Fitting a nanobody to a bacterial tyrosine phosphatase domain

This site asks one binder to handle several kinds of chemistry at once. It presents a strand with exposed backbone, a helix that mixes acidic and nonpolar side chains, and loops bearing charges of both signs. Any polar group that the binder shields from water needs a new partner in return.

The target is a tyrosine specific protein phosphatases domain-containing protein from Gammaproteobacteria. All structures and binding outcomes here are computed rather than measured.

Target sequence: MKKPIKCCYWVVPGKVLAGEHPVGVGKLASSENLDALKEAAVTTFIDLTGEPEGLASYASLLDGQAYHRFSITNIATPRSPDITTAILDLIDQQATKEGVVYIHCRGGVGRTGTIIGCWLTRQGFKGANALLQLNKLWLQNPKSAESESPETKQQKDYILSWKENFDESSAIKWVSPSLSFIE

Starting nanobody: QVQLVESGGGVVQPGRSLRLSCAASGSTSRIKAVGWYRQAPGKQRELVASISTEDGRINYADSVKGRFTISRDNSKNTMYLQMNSLKPEDTAVYYCYAFLREKIQTGVYTYEDYWGQGTQVTVSS

Modelled complex:
Amino acid sequence: MKKPIKCCYWVVPGKVLAGEHPVGVGKLASSENLDALKEAAVTTFIDLTGEPEGLASYASLLDGQAYHRFSITNIATPRSPDITTAILDLIDQQATKEGVVYIHCRGGVGRTGTIIGCWLTRQGFKGANALLQLNKLWLQNPKSAESESPETKQQKDYILSWKENFDESSAIKWVSPSLSFIE
Amino acid sequence: QVQLVESGGGVVQPGRSLRLSCAASGSTSRIKAVGWYRQAPGKQRELVASISTEDGRINYADSVKGRFTISRDNSKNTMYLQMNSLKPEDTAVYYCYAFLREKIQTGVYTYEDYWGQGTQVTVSS
Repeated sequence: MKKPIKCCYWVVPGKVLAGEHPVGVGKLASSENLDALKEAAVTTFIDLTGEPEGLASYASLLDGQAYHRFSITNIATPRSPDITTAILDLIDQQATKEGVVYIHCRGGVGRTGTIIGCWLTRQGFKGANALLQLNKLWLQNPKSAESESPETKQQKDYILSWKENFDESSAIKWVSPSLSFIE
Repeated sequence: QVQLVESGGGVVQPGRSLRLSCAASGSTSRIKAVGWYRQAPGKQRELVASISTEDGRINYADSVKGRFTISRDNSKNTMYLQMNSLKPEDTAVYYCYAFLREKIQTGVYTYEDYWGQGTQVTVSS
């Protein structure tokens, strides 16, 4: 699946895309990536950044797409498991036959990786397998040459320990983690 | 807007119990989760317990599992934390917490935290 912008990766081709802030900060801010994401039929933007980071607001530049902000402190983990669960539920609700989700933080590395790792856990990738799958997907992003995703031990540990009291009958599964394949 | 007011803190001996209450007022229908955090001197605020208002999912910190019970009385817009078998390490300021979805305009939402003023719990011999 072709990537609509350079610093992103498909978590689920054509349904769930993760990456960096689509507009950027300060005098380097540009709508070019945002326009590319719109042309790629993104219907829902999930913004993990907070106002104190000073990133350019782009919600007013959307035309019919939904915007949801779940502020997570930079280089940190979500303050409550309920925040994480709400984000994962939103991804599942919006990643439908007609829906495409873009989820991002500032750089698309730490906070975004933390949430995607937890989402992969919900998909059935247990413990370290969620981190392994995340970093396999992360290779699509050229930033992978400089670091893993997520950035910090605290964020990696958050994924490793992520557990839910989750009703499996309501789950939407987009990825099969079965290891029955012959490699 | 939501306002949260805690009560029930105090000084107790180890092994004893306390019950905290949190009364919520304002736009309470938009609350997606409620809970309790605590902050000991010199430490970061940490989650103690939370409950989702949509499906009743409950989360506990490992350090309090089996000893603390969170509950909610929707008819009174009140949340409780029953704290049994208290230990000195439970000494902290306990904060009531609510997580809300705020609609800015059609299709644009932010998710915000609201906090109570805090109530002191001291467990000492």

Residues are numbered sequentially along each chain, without an antibody numbering scheme. Each trial makes its swaps in the parent sequence, the best design up to that point, and is compared with it.

The first trial swaps T to P at position 110 in CDR3, and the predicted consequence is a large loss of binding. Binder T110 rests against target R69, between Y109 and Y111, which pair their backbones with the target strand. With proline, no reliable pose emerges. Its ring restricts the backbone and removes an amide hydrogen, which plausibly disrupts that pairing.

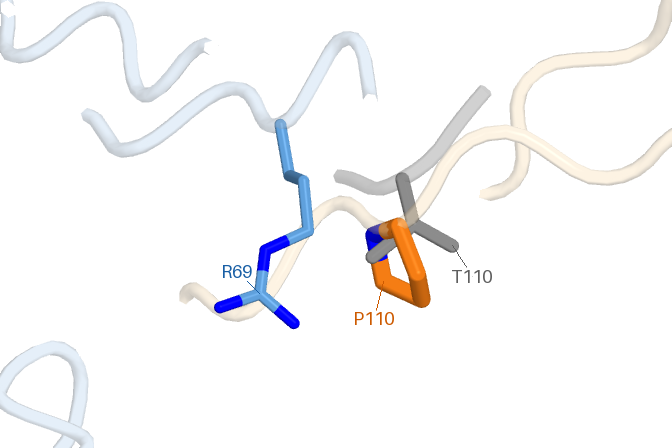
T to P at position 110 near target R69, with the variant laid onto the parent's pose, the old side chain gray, the new one orange and target residues blue. In every panel, a dashed line is a polar contact in that particular model; a bond that most other predictions lack is treated as absent in the text.

Next comes F to G at position 99 in CDR3, and binding drops sharply, per the model. The phenylalanine lies against target F70, I83 and A86, whereas glycine keeps no steady contact. Binder I58 also loses its backbone hydrogen bond to target N165. Removing the side chain probably leaves this nonpolar patch unfilled.

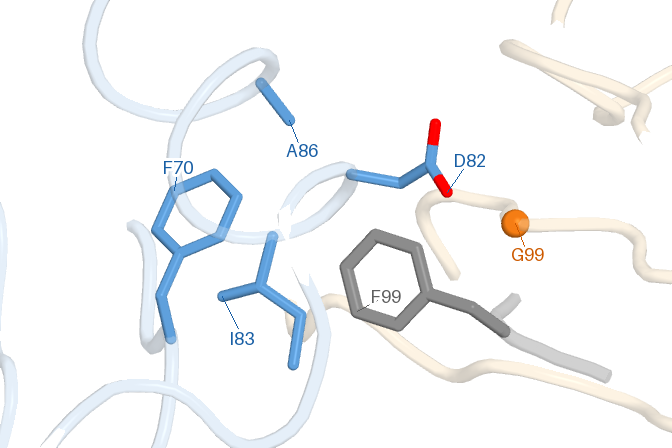
F to G at position 99, with target F70, D82, I83 and A86.

With K to Y at position 32 in CDR1 and T to E at position 110, predicted affinity goes up. The lysine has no steady partner, but the tyrosine reaches target A86. The glutamate keeps the contact with target R69 and adds a salt bridge, while binder I58 loses its bond to target N165. Either swap could explain the gain, and both enter the parent sequence.

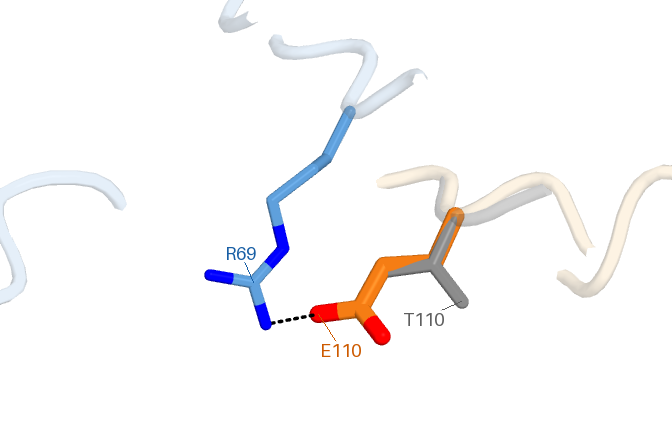
T to E at position 110, with target R69.

The variant with Y to R at position 97 and D to Y at position 113, both in CDR3, shows a large loss in computed affinity. In the parent, Y97 hydrogen bonds to target S80 and lies against S80 and D82, while binder D113 forms a salt bridge with target R79. The variant has no dependable pose, and the blame cannot be divided between the swaps.

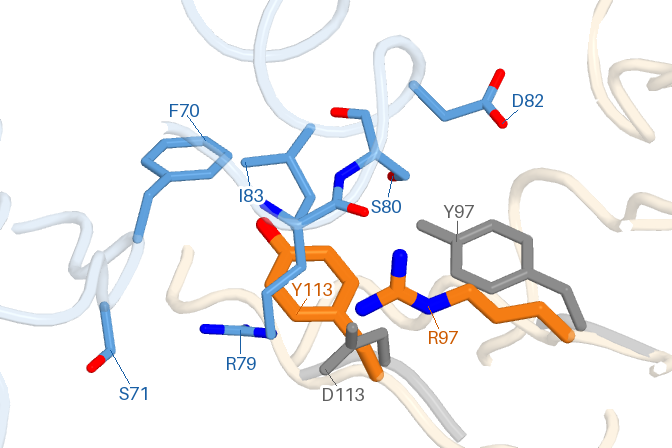
Y to R at position 97 and D to Y at position 113, laid onto the parent's pose, with target F70, R79, S80, D82 and I83.

Swapping R to Y at position 57 in CDR2 brings a large predicted loss. The arginine forms a salt bridge with target D89, despite the like charge of target R122 nearby. Tyrosine finds no steady contact, and binder Y37 comes away from target S80. The attraction to D89 appears to outweigh the repulsion.

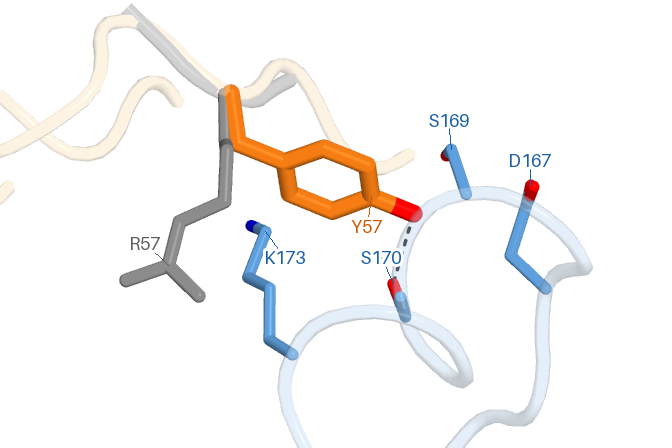
R to Y at position 57, with the old binder laid onto the new pose, near target D167, S169, S170 and K173.

The next trial makes G to D at position 107 in CDR3, and modelled binding holds about steady. Both residues hydrogen bond to target Y67, backbone to backbone, and the aspartate also touches target A66. A main-chain bond can survive a change of side chain, which may explain the tolerance. The parent keeps glycine.

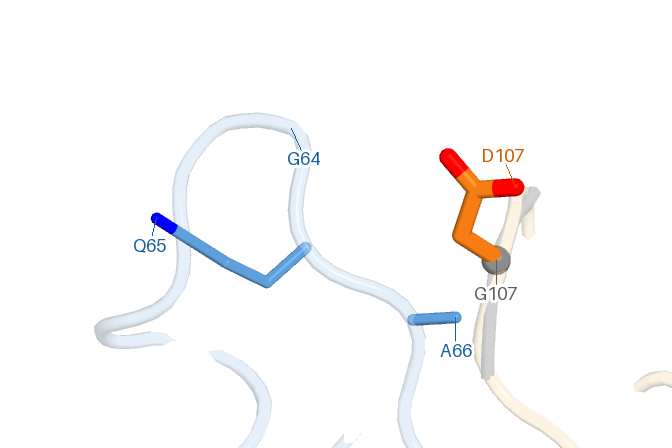
G to D at position 107, with target G64, Q65 and A66.

For A to I at position 33 in CDR1, predicted affinity rises. Alanine and isoleucine both sit against target D82, and binder V108 loses its contact with target A59. The larger, branched side chain may fill the space more snugly, though the contacts alone do not explain the gain. I33 is carried forward.

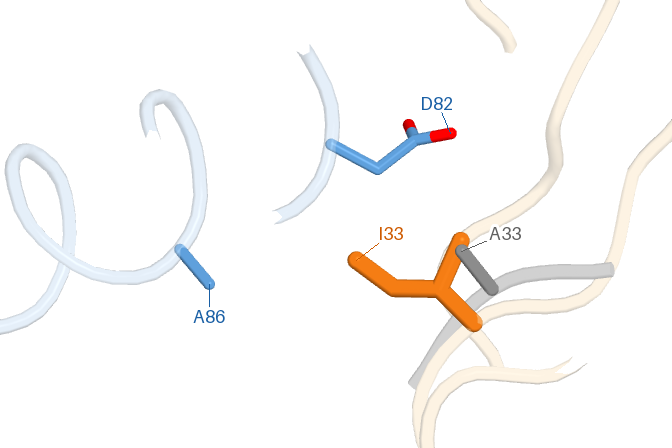
A to I at position 33, with target D82 and A86.

A variant combining R to Q at position 57 with D to A at position 113 suffers a large drop in computed affinity. The salt bridges to target D89 and R79 both vanish: glutamine has no steady partner, and alanine only grazes target I83. The pose shifts, breaking the links from binder S50 to target D82 and from binder D62 to target K163. Binder Y97 moves its hydrogen bond from target S80 to D82. The lost charge pairs are a likely cause, though neither is tested alone here.

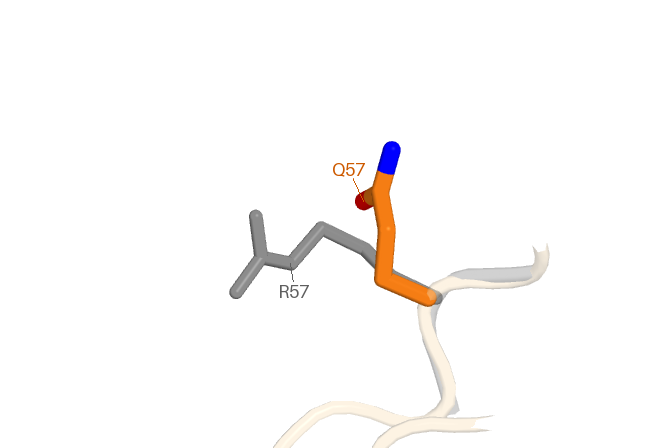
R to Q at position 57, with the old binder laid onto the new pose and no target residue close enough to draw.

The effect of F to L at position 99 is a predicted gain. In this parent the phenylalanine touches target F70 and I83. Leucine keeps only I83, and binder V108 regains target A59. Given the glycine result, the position seems to need nonpolar bulk, but leucine may fit more comfortably than a rigid ring. L99 joins the parent sequence.

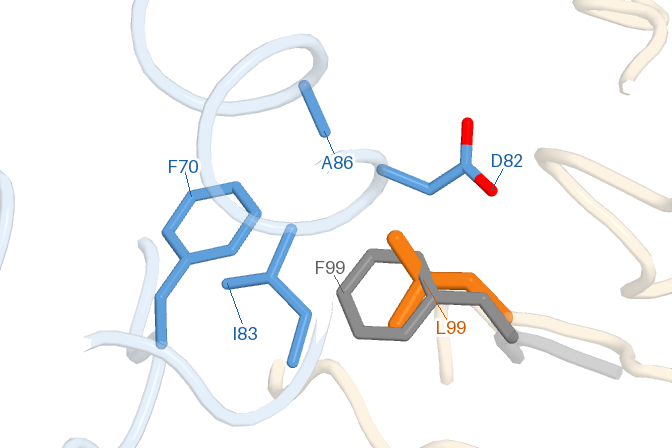
F to L at position 99, with target F70, D82, I83 and A86.

With S to F at position 50 in CDR2 and L to F at position 99, binding falls steeply in the model. The parent's S50 hydrogen bonds to target D82 and its L99 touches target I83, but the variant yields no trustworthy pose. Earlier designs dock with F99, so suspicion falls mainly on F50, which is bulky and cannot donate the serine's hydrogen bond. That swap is not isolated, however.

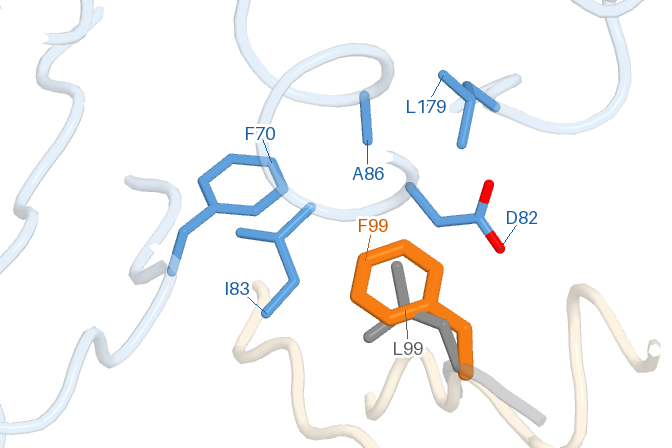
L to F at position 99, with target F70, D82, I83, A86 and L179.

Predicted affinity for R to Y at position 57, now paired with Y to G at position 109 in CDR3, goes far down. Y57 keeps the arginine's contact with target F166 and hydrogen bonds to the backbone of target N165, but the salt bridge to D89 is gone. Binder I58 and N59 lose their hold on that same target loop. G109 preserves the backbone bonds to target Y67 and R69 but gives up the contact with H68. Both swaps may cost something, and the result agrees with the earlier losses at 57.

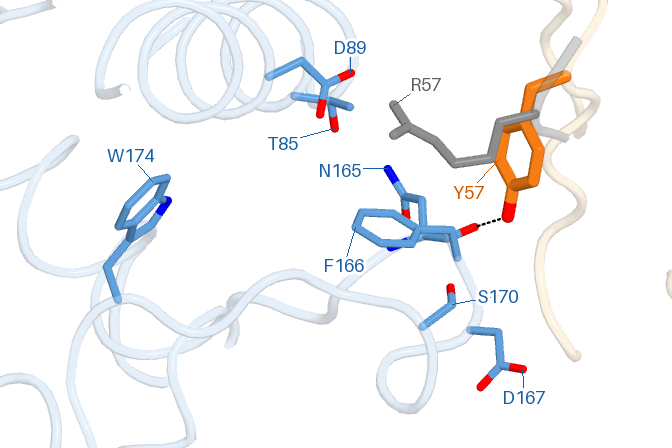
R to Y at position 57, with target T85, D89, N165, F166, D167, S170 and W174.

The variant with E to M at position 110 shows essentially no change in computed affinity. In this parent, the glutamate rests against target R69 without a salt bridge and lies near the like charge of target E51. Methionine merely brushes target Y67 and R69. A negative charge therefore seems dispensable here, hinting that Y32 contributes to the earlier paired gain. E110 stays.

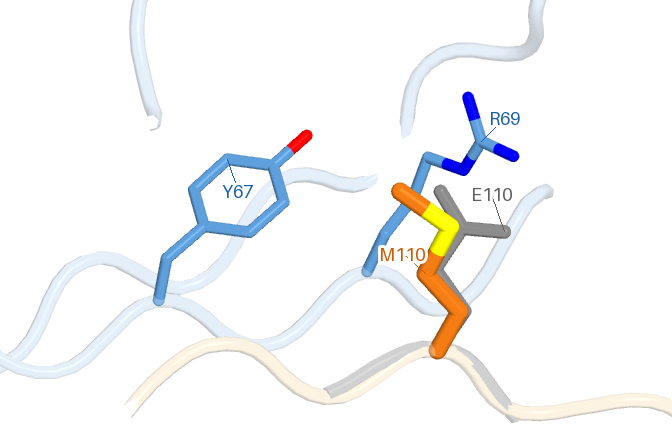
E to M at position 110, with target Y67 and R69.

Changing I to K at position 58 in CDR2 makes no clear difference to predicted binding. Either residue bonds through its backbone to the backbone of target D167, and the lysine gains no salt bridge. The main chain seems to do the work, and the parent retains isoleucine.

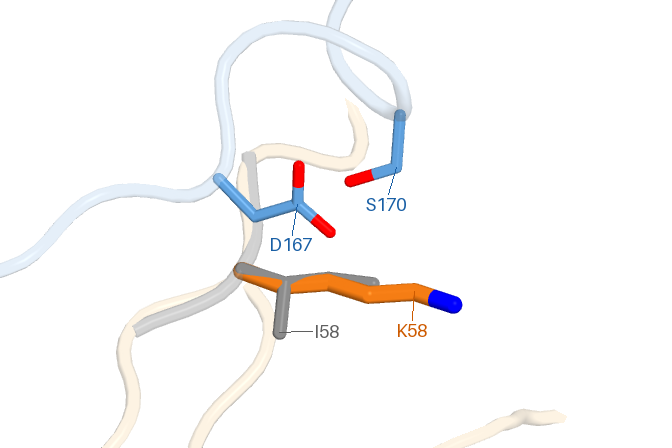
I to K at position 58, with target D167 and S170.

Another trial pairs Y to I at position 109 with D to L at position 113, and modelled binding drops heavily. Isoleucine keeps the tyrosine's backbone bonds and its contact with target H68. Leucine trades the salt bridge to target R79 for glancing contact with R79, S80 and I83, while binder I58 and N59 lose hydrogen bonds to target D167 and N165. This points toward position 113, though the pairing leaves doubt.

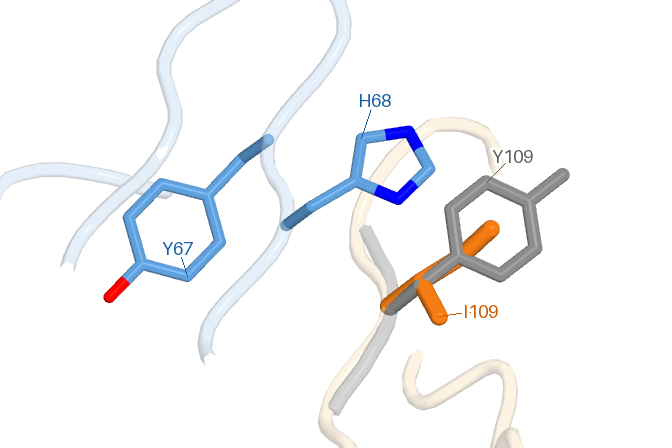
Y to I at position 109, with target Y67 and H68.

For S to G at position 52 in CDR2, predicted affinity stays about the same. The serine only skims target D89 and glycine has no steady contact, while binder D55 now lies near the like charge of D89. So light a contact probably contributes little. The parent keeps serine.

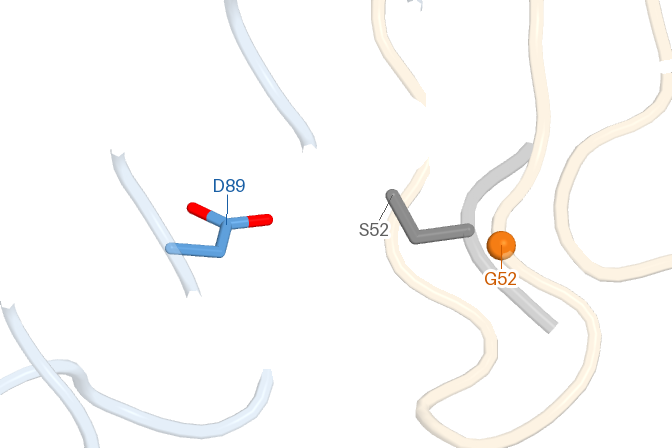
S to G at position 52, with target D89.

Made alone, Y to R at position 97 gives a large loss in computed affinity. Arginine keeps the hydrogen bond to target S80 and even forms a salt bridge with target D82, but it lacks the ring's close fit against both. Burying a charge may cost more than the new bridge returns. This swap could by itself account for much of the earlier loss alongside Y113.

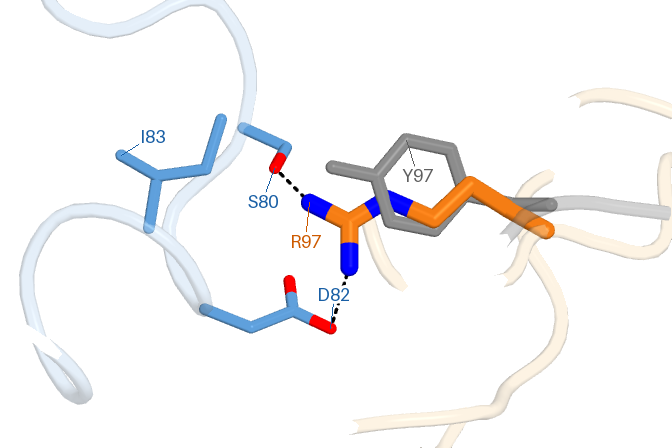
Y to R at position 97, with target S80, D82 and I83.

The best design overall carries K to Y at position 32, A to I at position 33, F to L at position 99 and T to E at position 110. It is predicted to bind far better than the starting nanobody, with a confidently modelled interface.

Final nanobody: QVQLVESGGGVVQPGRSLRLSCAASGSTSRIYIVGWYRQAPGKQRELVASISTEDGRINYADSVKGRFTISRDNSKNTMYLQMNSLKPEDTAVYYCYALLREKIQTGVYEYEDYWGQGTQVTVSS

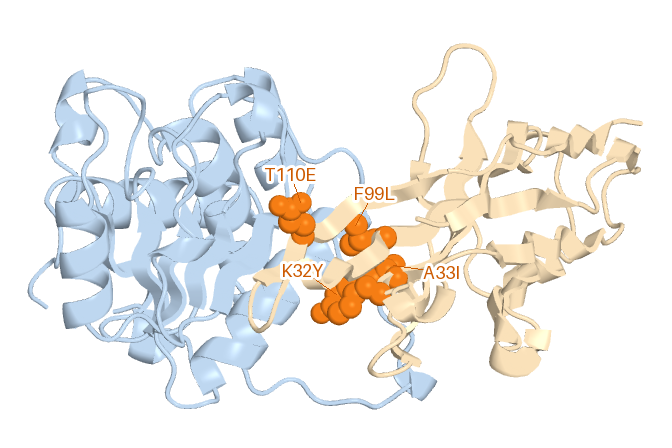
The whole final complex, with the target pale blue, the binder pale orange and the side chains that differ from the start as orange spheres.

The predictions favor a binder that pairs CDR3 positions 107, 109 and 111 with the target strand at Y67 to R69, and holds the loop at K163 to D167 through binder positions 58 to 60 and 62. They favor arginine at 57 facing target D89 and, on evidence from paired swaps only, aspartate at 113 facing target R79. Around the target helix, they prefer tyrosine at 97, isoleucine at 33 and leucine at 99. The best design also places Y32 against target A86, with Y37 and a small S50 hydrogen bonding to target D82.

Positions 52, 58, 107 and 110 tolerate some change with little predicted effect. The swaps to avoid are proline at 110, glycine at 99, arginine at 97, neutral replacements at 57 and probably at 113, and probably a large ring at 50.